# Mutating an antibody Fv against ribonuclease T1

Our target was ribonuclease T1 from Pleosporales.

Target sequence: MLFQSTVLLALASSTFALPAPEPKLVARAQIPAGGVNCDGATFSAQAIRDSIRNSRTPVVASNGKEYPDFFGNNKGSANGKVFPNIPDSSALYGQPLSDPAWTGGRAGIYRVVMNEGYNYVGTMIHTAGNNFKTCTPIVAEVVPPHVEPPTLPGKV

Starting Fv, with heavy (HC) and light (LC) chains each numbered sequentially: VH: EVQLLESGGGLVQPGGSLRLSCAASGFTFRRLIMAWVRQAPGKGLEWVSRISPMQSSKHYADSVKGRFTISRDNSKNTLYLQMNSLRAEDTAVYYCAGILQRDYNDYDDDFYSFIDHWGQGTLVTVSS VL: DIQMTQSPSSLSASVGDRVTITCRASQSISDLLAWYQQKPGKAPKLLIYKASSLQTGVPSRFSGSGSGTEFSLTISGLQPDDFATYYCQQTKSLKYTFGQGTKVEIK

Predicted structure:
């Protein structure tokens, strides 16, 4: 007589696989093509590029602070570094981030961060207690190239 | 403690050249806006030049523009002033000056970035 | 360029006096003005920043006021240590111009 045993199915759990952390140390980052979200305030990739371009000419803000200003990368929540993949030997600098790009006046709370070569490192928000948190990349939807005949503005 | 130490002053003839150095210690030099301020004997303070931390921006007083060049080497914590085509009116004590921009805790808030770091000065005498 | 004009050029005063030094900017600098004290043979020392804020360690007998183009430094109850030359400076522009200075002498 054959006994059929009930096979217990081990449910394979679906892992919510978050991407592995970025490589340990990098000199800079890529500007997100979809821009960034800074706690509800959004900034395009172009606004980020323009802010970096403007930083090449230092400007004194309305409160007397000159930008770009040195950023120590040690004002993150919890364990210190705001940009953990940036070597401690790298000098980082913050520039006011706005859309359109900041040209003076009040600096606000949003920053683009770059290295000494004016290469993008990241974006961040100045929070209470003179701390900083990173903005979140906006993932751009990739649309296949679409070629249409040229159209003039205001096509009828 | 922030310490700034000038060197390179001395006696030079009109039309001559001199290079001043300022060695910085006790802080992160690449955080500072750096400047040169001079004082002729018995006269007031005169701002001469400033350089941004990233070296992208240099500014000069009209009295020295085209003759003086400010520069910095962040890897050596050193500020420089190259002085060319020197004139008798350039005779002064030259101070190295540093500005550490400091934020308080809140947005758009209490902040100061005035010169609060001075060297002891180095004397430049331009005389025949 | 922003020009800074101090007055008076010098003044004589006694210990315990109240003295006031003025500084005028050629255009508005908001409150972006500092005051420095300098004694003979020494580098300047910051007293007041942002027009009215005392630097750490500066006695409360020093006070600053003003905004825009008109500023003053007041010493209430002058002490022997206060006989020095005082300079204003603006940092609104990237050309950090100074006033001509005011020498405070013992009477």
């Amino acid at each position: 007589m054959l006994f059929q045993s009930t096979v217990l199915l081990a449910l394979a759990s679906s892992t919510f696989a978050l991407p592995a952390p970025e490589p340990k140390l990098v000199a800079r980052a890529q500007i997100p093509a979809g821009g960034v979200n800074c706690d509800g305030a959004t900034f395009s990739a172009q606004a980020i590029r323009d802010s970096i371009r403007n930083s090449r000419t230092p400007v004194v803000a309305s409160n007397g602070k000159e930008y770009p200003d040195f950023f120590g990368n040690n004002k993150g929540s919890a364990n210190g570094k705001v940009f953990p993949n940036i070597p401690d030997s790298s000098a980082l600098y913050g520039q006011p981030l706005s859309d359109p790009a900041w040209t003076g006046g009040r600096a606000g709370i949003y920053r683009v961060v770059m290295n000494e070569g004016y290469n993008y490192v990241g974006t961040m928000i100045h929070t209470a207690g003179n701390n900083f948190k990173t903005c979140t990349p906006i993932v751009a939807e990739v649309v296949p190239p679409h070629v249409e005949p040229p159209t003039l503005p205001g096509k009828v | 403690e922030v310490q700034l130490l000038e060197s390179g002053g001395g006696l030079v003839q009109p039309g001559g050249s001199l290079r001043l150095s300022c060695a910085a210690s006790g802080f992160t030099f690449r955080r500072l806006i750096m400047a040169w301020v001079r004082q002729a004997p018995g006269k007031g303070l005169e701002w001469v030049s400033r350089i941004s931390p990233m070296q992208s921006s240099k500014h000069y007083a009209d009295s020295v523009k085209g003759r003086f060049t400010i520069s910095r080497d962040n890897s050596k914590n050193t500020l420089y002033l190259q002085m060319n085509s020197l004139r008798a009116e350039d005779t002064a004590v030259y101070y190295c000056a540093g500005i550490l921009q400091r934020d308080y805790n809140d947005y758009d808030d209490d902040f100061y970035s005035f010169i609060d770091h001075w060297g002891q000065g180095t004397l430049v005498t331009v005389s025949s | 360029d922003i020009q800074m004009t101090q007055s008076p050029s010098s003044l004589s005063a006694s210990v315990g006096d109240r003295v006031t030094i003025t500084c005028r900017a050629s255009q508005s600098i908001s409150d972006l003005l500092a005051w420095y004290q300098q004694k003979p043979g020494k580098a300047p020392k910051l007293l007041i920043y942002k027009a009215s804020s005392l630097q750490t360690g500066v006695p409360s007998r020093f006070s600053g006021s003003g905004s825009g183009t008109e500023f003053s430094l007041t010493i209430s109850g002058l002490q022997p240590d206060d006989f020095a030359t005082y300079y204003c400076q603006q940092t609104k522009s990237l050309k950090y111009t100074f006033g001509q200075g005011t020498k405070v002498e013992i009477k």

Nobody measured binding here; every structure and outcome was computed by prediction.

## Design 1: HC D106->N + HC F111->W + LC L94->N

This design was predicted to bind worse than the start. In the third heavy-chain loop, N106 settled against target T127 and A128, and W111 added a hydrogen bond to the backbone of target N63. But LC L94 had rested on target P58 and E66, and asparagine found no lasting partner. Losing that hydrophobic contact may have outweighed the gains, so the start remained the running best.

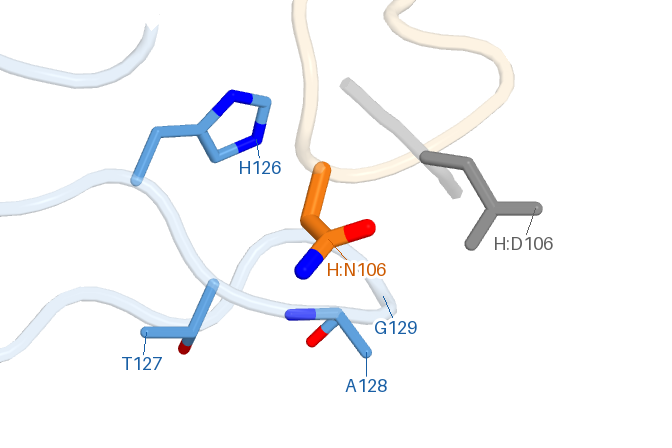
HC D106->N near target H126, T127 and A128, with the old side chain gray, the new one orange and target residues blue. Each close-up shows one of several predicted models, with close polar atoms joined by dashes; only those that persist from model to model count as bonds in the text.

## Design 2: HC R31->N + HC F111->R + LC L94->F

Predicted binding was far worse. The model could not place this Fv reliably, so we can only ask what was given up. HC R31 had lain against target F70, and HC F111 against target N63 and K65. An arginine beside that lysine might be repelled, and phenylalanine might crowd the space LC L94 had filled.

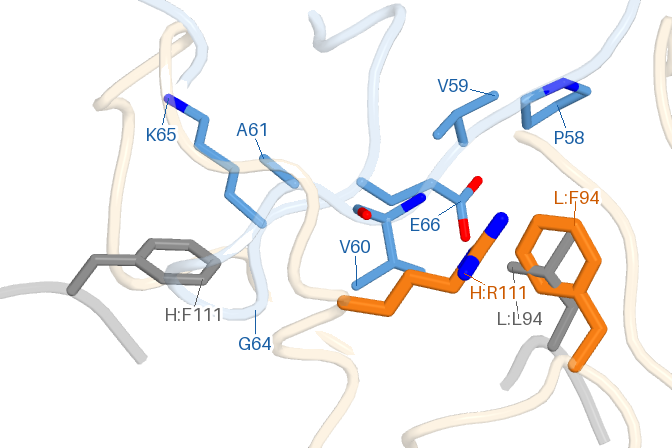
LC L94->F and HC F111->R, laid onto the earlier pose beside target P58, V60, K65 and E66.

## Design 3: HC R31->P + HC S56->D + LC L94->P

Together, these mutations were predicted to be deleterious. HC P31 still touched target F70, HC D56 kept the hydrogen bond to target Y118 without the packing, and LC P94 moved to target V60. The Fv shifted, gaining hydrogen bonds elsewhere but losing those from HC R30 to target Y93 and HC N74 to target E116. The stiff prolines may have reshaped their loops.

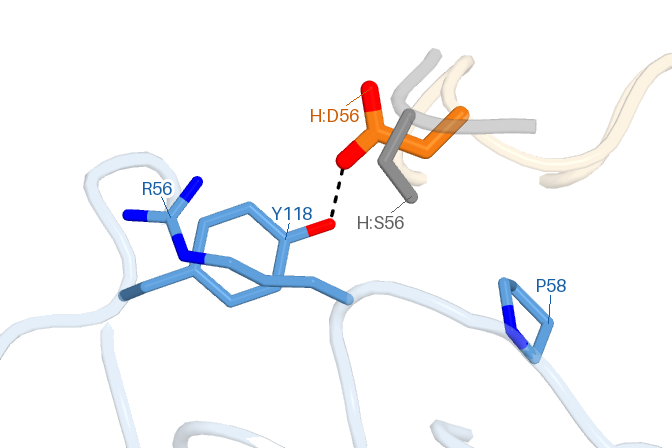
HC S56->D among target R56, P58 and Y118.

## Design 4: HC R30->H + HC S52->T + HC M54->N + HC Y107->K

Here the Fv was predicted to bind far worse, and no trustworthy complex emerged. Look at what HC M54 had been doing: it nestled among target P68, Y93, M114, E116 and Y118. A short, polar asparagine probably suits that largely hydrophobic pocket poorly. Yet HC R30 had also lain on target F70 and A91, and HC Y107 on target I109 and H126, so we cannot blame one mutation.

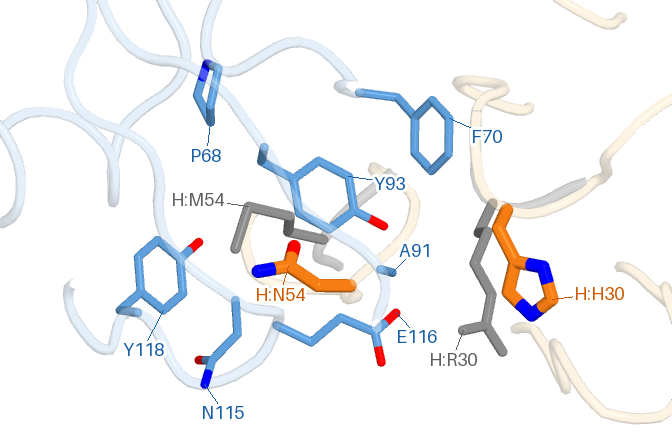
HC M54->N and HC R30->H, laid onto the earlier pose near target P68, F70, Y93 and Y118.

## Design 5: HC S56->T + HC D108->S + LC K95->R

The prediction was for worse binding. HC T56 packed and hydrogen-bonded with target Y118 just as serine had, and the other two positions had no persistent contact before or after. The backbone of HC R30 lost its bond to target Y93, but the local contacts offer little explanation.

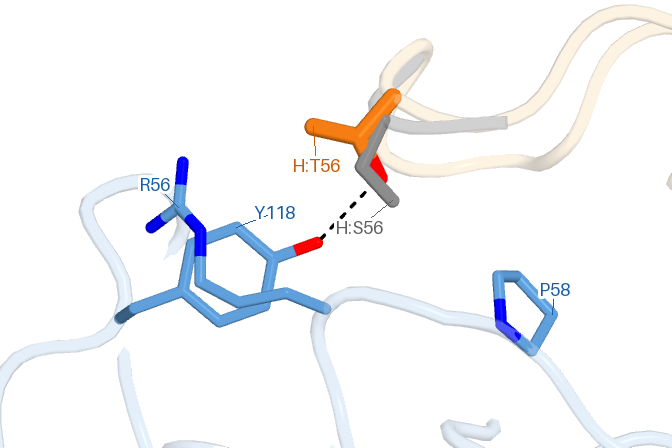
HC S56->T beside target R56, P58 and Y118.

## Design 6: HC M54->F + HC F111->W + LC T91->A

This combination was predicted to be strongly deleterious. HC F54 kept target P68 and Y93 but left M114, E116 and Y118 for P58 and E66. The Fv shifted, and HC R50 lost its salt bridge to target E66. HC W111 again bonded to target N63, while LC A91 gave up a faint touch on target V60. Perhaps a rigid ring cannot follow the pocket as flexible methionine does.

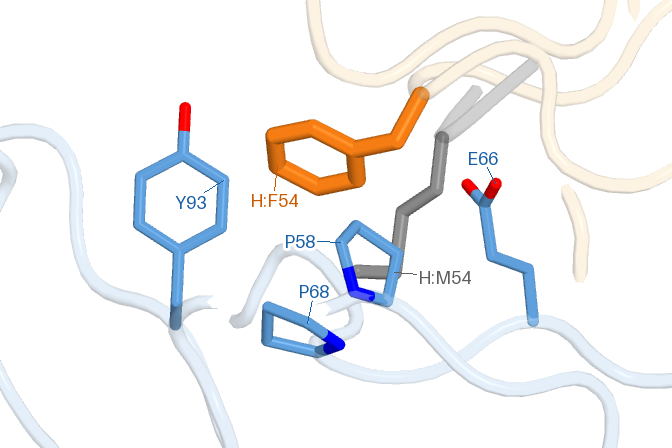
HC M54->F with target P58, E66, P68 and Y93, the old binder laid onto the new pose.

## Design 7: HC I33->S + HC F111->L + LC L32->G

Much worse binding was predicted, with no dependable placement of the Fv. All three mutations trimmed hydrophobic side chains from one target stretch: HC I33 had covered E66, HC F111 had covered N63 and K65, and LC L32 had covered G64. Smaller residues presumably left gaps.

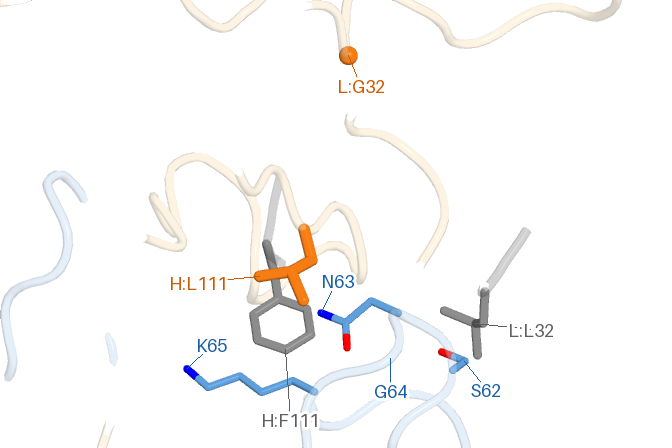
HC F111->L and LC L32->G around target N63, G64 and K65.

## Design 8: HC D103->N + HC N105->H + HC Y107->F

These mutations were predicted to be neutral, and we kept the start. At HC 103, the salt bridge to target K65 became a hydrogen bond. HC H105 lost marginal contacts with target T127 and N130, and the ring at HC 107 moved from target I109 and H126 to T127 and A128. This part of the loop seemed to tolerate alternatives.

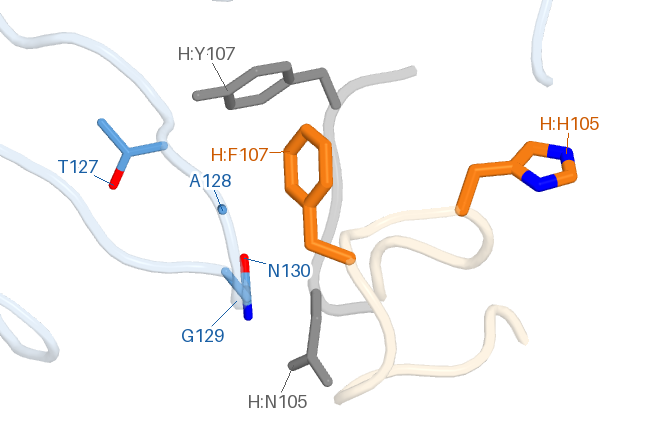
HC Y107->F and HC N105->H near target T127, A128 and N130, the old binder laid onto the new pose.

## Design 9: HC F111->P + HC S113->A + LC L32->V

This Fv was predicted to bind far worse, and its position was uncertain. Alanine removed the HC S113 hydroxyl that had bonded to the backbone of target G64, valine shortened LC 32 over the same glycine, and proline replaced the ring against target N63 and K65. Again, stripping the cover from this stretch looked costly.

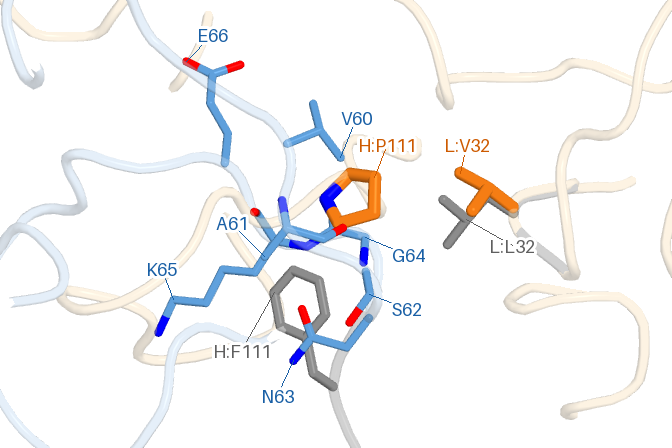
LC L32->V and HC F111->P, laid onto the earlier pose along target N63, G64 and K65.

## Design 10: HC S57->G + HC F111->Y + LC K92->F

This design was predicted to bind better and became the running best, with all three mutations carried forward. Why? The contacts do not tell us. HC G57 only grazed target P58, where serine had packed, and HC Y111 held no stable contact. LC F92 brushed target V60 as lightly as lysine had.

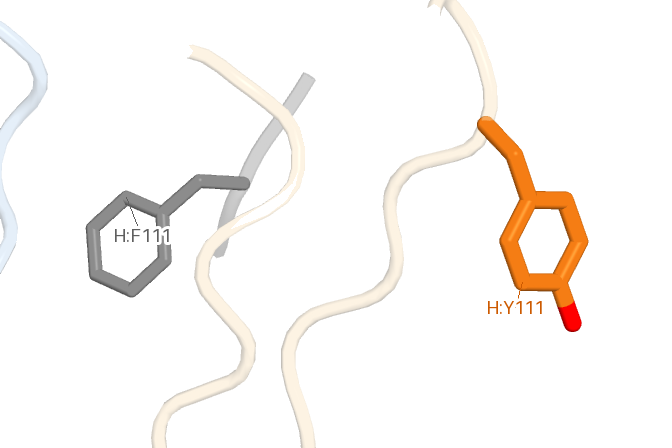
HC F111->Y, the old binder laid onto the new pose, with no target residue close enough to draw.

## Design 11: HC Y104->Q + HC D106->P + HC Y107->D

Relative to design 10, this set was predicted to be beneficial, and it became the running best. HC D106 had hardly reached target H126, whereas proline packed against H126 and N130. HC Q104 and HC D107 made little contact, much like the tyrosines they replaced, and HC Y112 came onto target K65. Proline may have steadied the long loop, though no design isolated it.

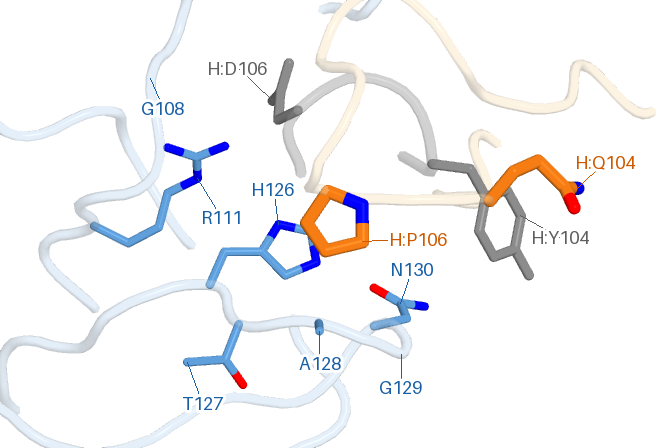
HC D106->P and HC Y104->Q near target H126, T127, A128 and N130.

## Design 12: HC S52->L + HC P106->R + HC D109->S

Against design 11, predicted binding was far worse, and the model found no convincing arrangement. Serine at HC 109 removed a salt bridge to target R106, while arginine at HC 106 replaced the proline's packing with positive charge. Leucine may also have been too bulky where HC S52 skimmed target P58 and E66.

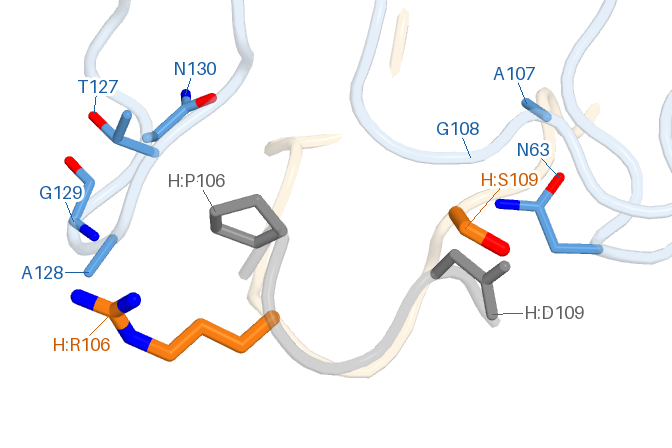
HC P106->R and HC D109->S, laid onto the earlier pose near target N63, T127, A128 and N130.

## Design 13: HC S52->N + HC G57->S + HC P106->S + HC D109->F

These four were predicted to be deleterious. HC N52 and HC S57 both packed on target P58, and HC S106 made a backbone hydrogen bond to target H126. However, HC F109 lost the aspartate's bonds to target R106 and N63, and the Fv shifted, taking HC R30 from target F70 to E116. As in design 12, both the proline and the acid were gone, and either could matter.

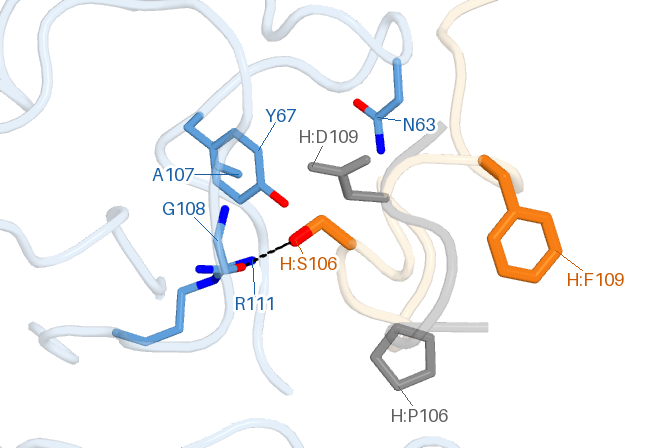
HC P106->S and HC D109->F near target N63, Y67 and R111, the old binder laid onto the new pose.

## Design 14: HC R30->I + HC R31->E + HC P106->D + LC S53->T

The model predicted far worse binding than for design 11. HC I30 and HC E31 both stayed on target F70, but isoleucine could not keep arginine's hydrogen bond to the backbone of target S89. HC D106 scarcely met target H126, and LC 53 remained out of contact. Lost proline packing and added negative charge may have contributed, though the contacts only partly explain so large a drop.

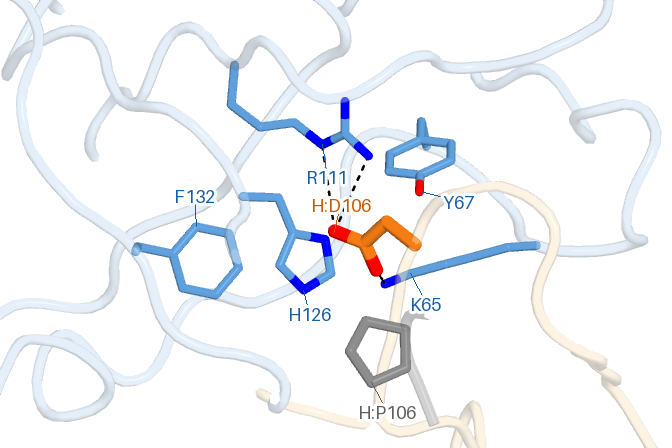
HC P106->D near target Y67, R111 and H126, the old binder laid onto the new pose.

## Design 15: HC P53->Q + HC S56->N + HC Q101->E + HC D109->E

Better binding was predicted, and this replaced design 11 as the running best. The Fv shifted, with HC 53 moving from target Y93 to F70. HC N56 kept the bond to target Y118, traded a backbone partner from target R56 to S55, and packed on P58. HC E109 kept the salt bridge to target R106 and lay along its side chain.

Notice the apparent costs. HC E101 gave up glutamine's hydrogen bonds and sat near the like-charged target D69. Target E66 lost HC R50 but gained HC H59. The longer side chains at HC 56 and 109 may have compensated, but we can only credit the set.

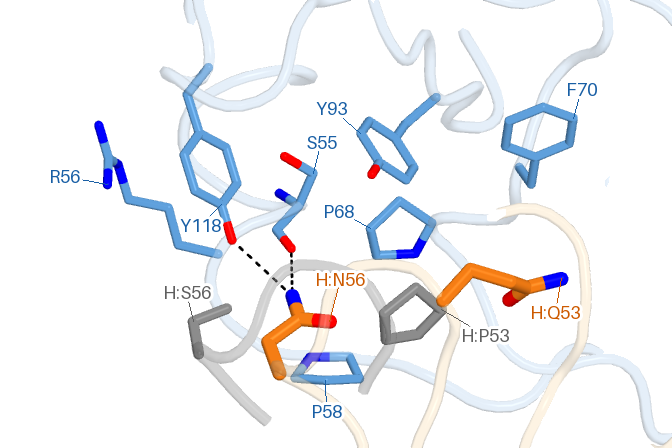
HC S56->N and HC P53->Q among target S55, P58, F70, Y93 and Y118.

## Design 16: HC R30->V + HC Y111->E + LC L94->D

Compared with design 15, this was predicted to be strongly deleterious, leaving no reliable complex. HC R30 had lain on target F70 and A91 and bonded to the backbone of D88, a bond valine's side chain cannot make. Glutamate removed the ring now covering target N63, G64 and K65. LC D94 replaced a leucine on target V60 and E66, plausibly repelling that glutamate.

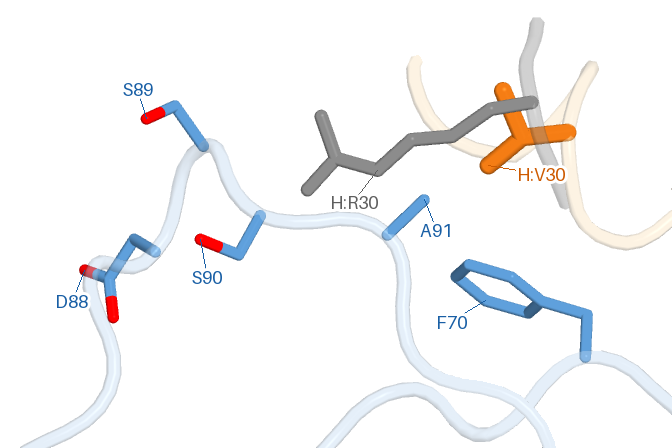
HC R30->V near target F70, D88, S89 and A91.

## What this target wants from a binder

The overall best was design 15, combining the mutations of designs 10, 11 and 15. It was predicted to bind far better than the start, with a confidently modelled interface.

Its sequence: VH: EVQLLESGGGLVQPGGSLRLSCAASGFTFRRLIMAWVRQAPGKGLEWVSRISQMQNGKHYADSVKGRFTISRDNSKNTLYLQMNSLRAEDTAVYYCAGILERDQNPDDEDYYSFIDHWGQGTLVTVSS VL: DIQMTQSPSSLSASVGDRVTITCRASQSISDLLAWYQQKPGKAPKLLIYKASSLQTGVPSRFSGSGSGTEFSLTISGLQPDDFATYYCQQTFSLKYTFGQGTKVEIK

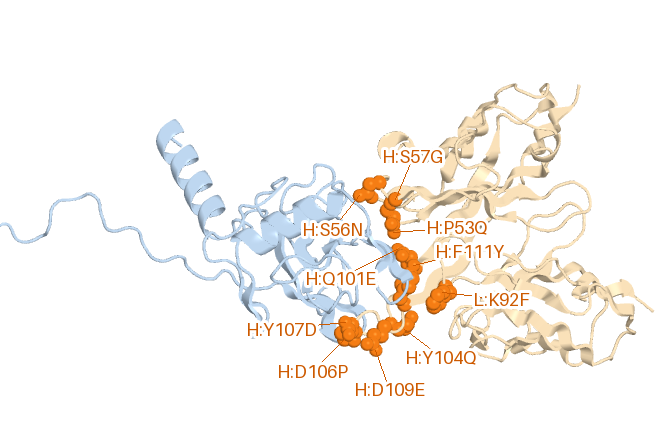
The whole final complex, with the target pale blue, the binder pale orange and side chains that differ from the start as orange spheres.

So what should we take home? Mutations always came in groups, so each lesson is an inference. The predictions favor flexible methionine at HC 54, in the pocket around target P68, Y93, M114 and Y118, with a hydrogen-bonding residue such as asparagine at HC 56. They favor arginines at HC 30 and 31 along target F70, and leucine at LC 94 near target V60 and E66. Over target N63 to K65 they favor an aromatic ring at HC 111, tyrosine in the best design, though tryptophan appeared only in poorer ones.

In the long heavy-chain loop, the predictions favor proline at HC 106 and acids facing the target's positive charges. In the final model, HC D103 paired with target K65, HC D107 and HC E109 with target R106, and HC D108 with target R111.

They argue against trimming the cover around target G64, putting a polar or rigid side chain at HC 54, replacing HC R30 or LC L94, and removing the acid at HC 109.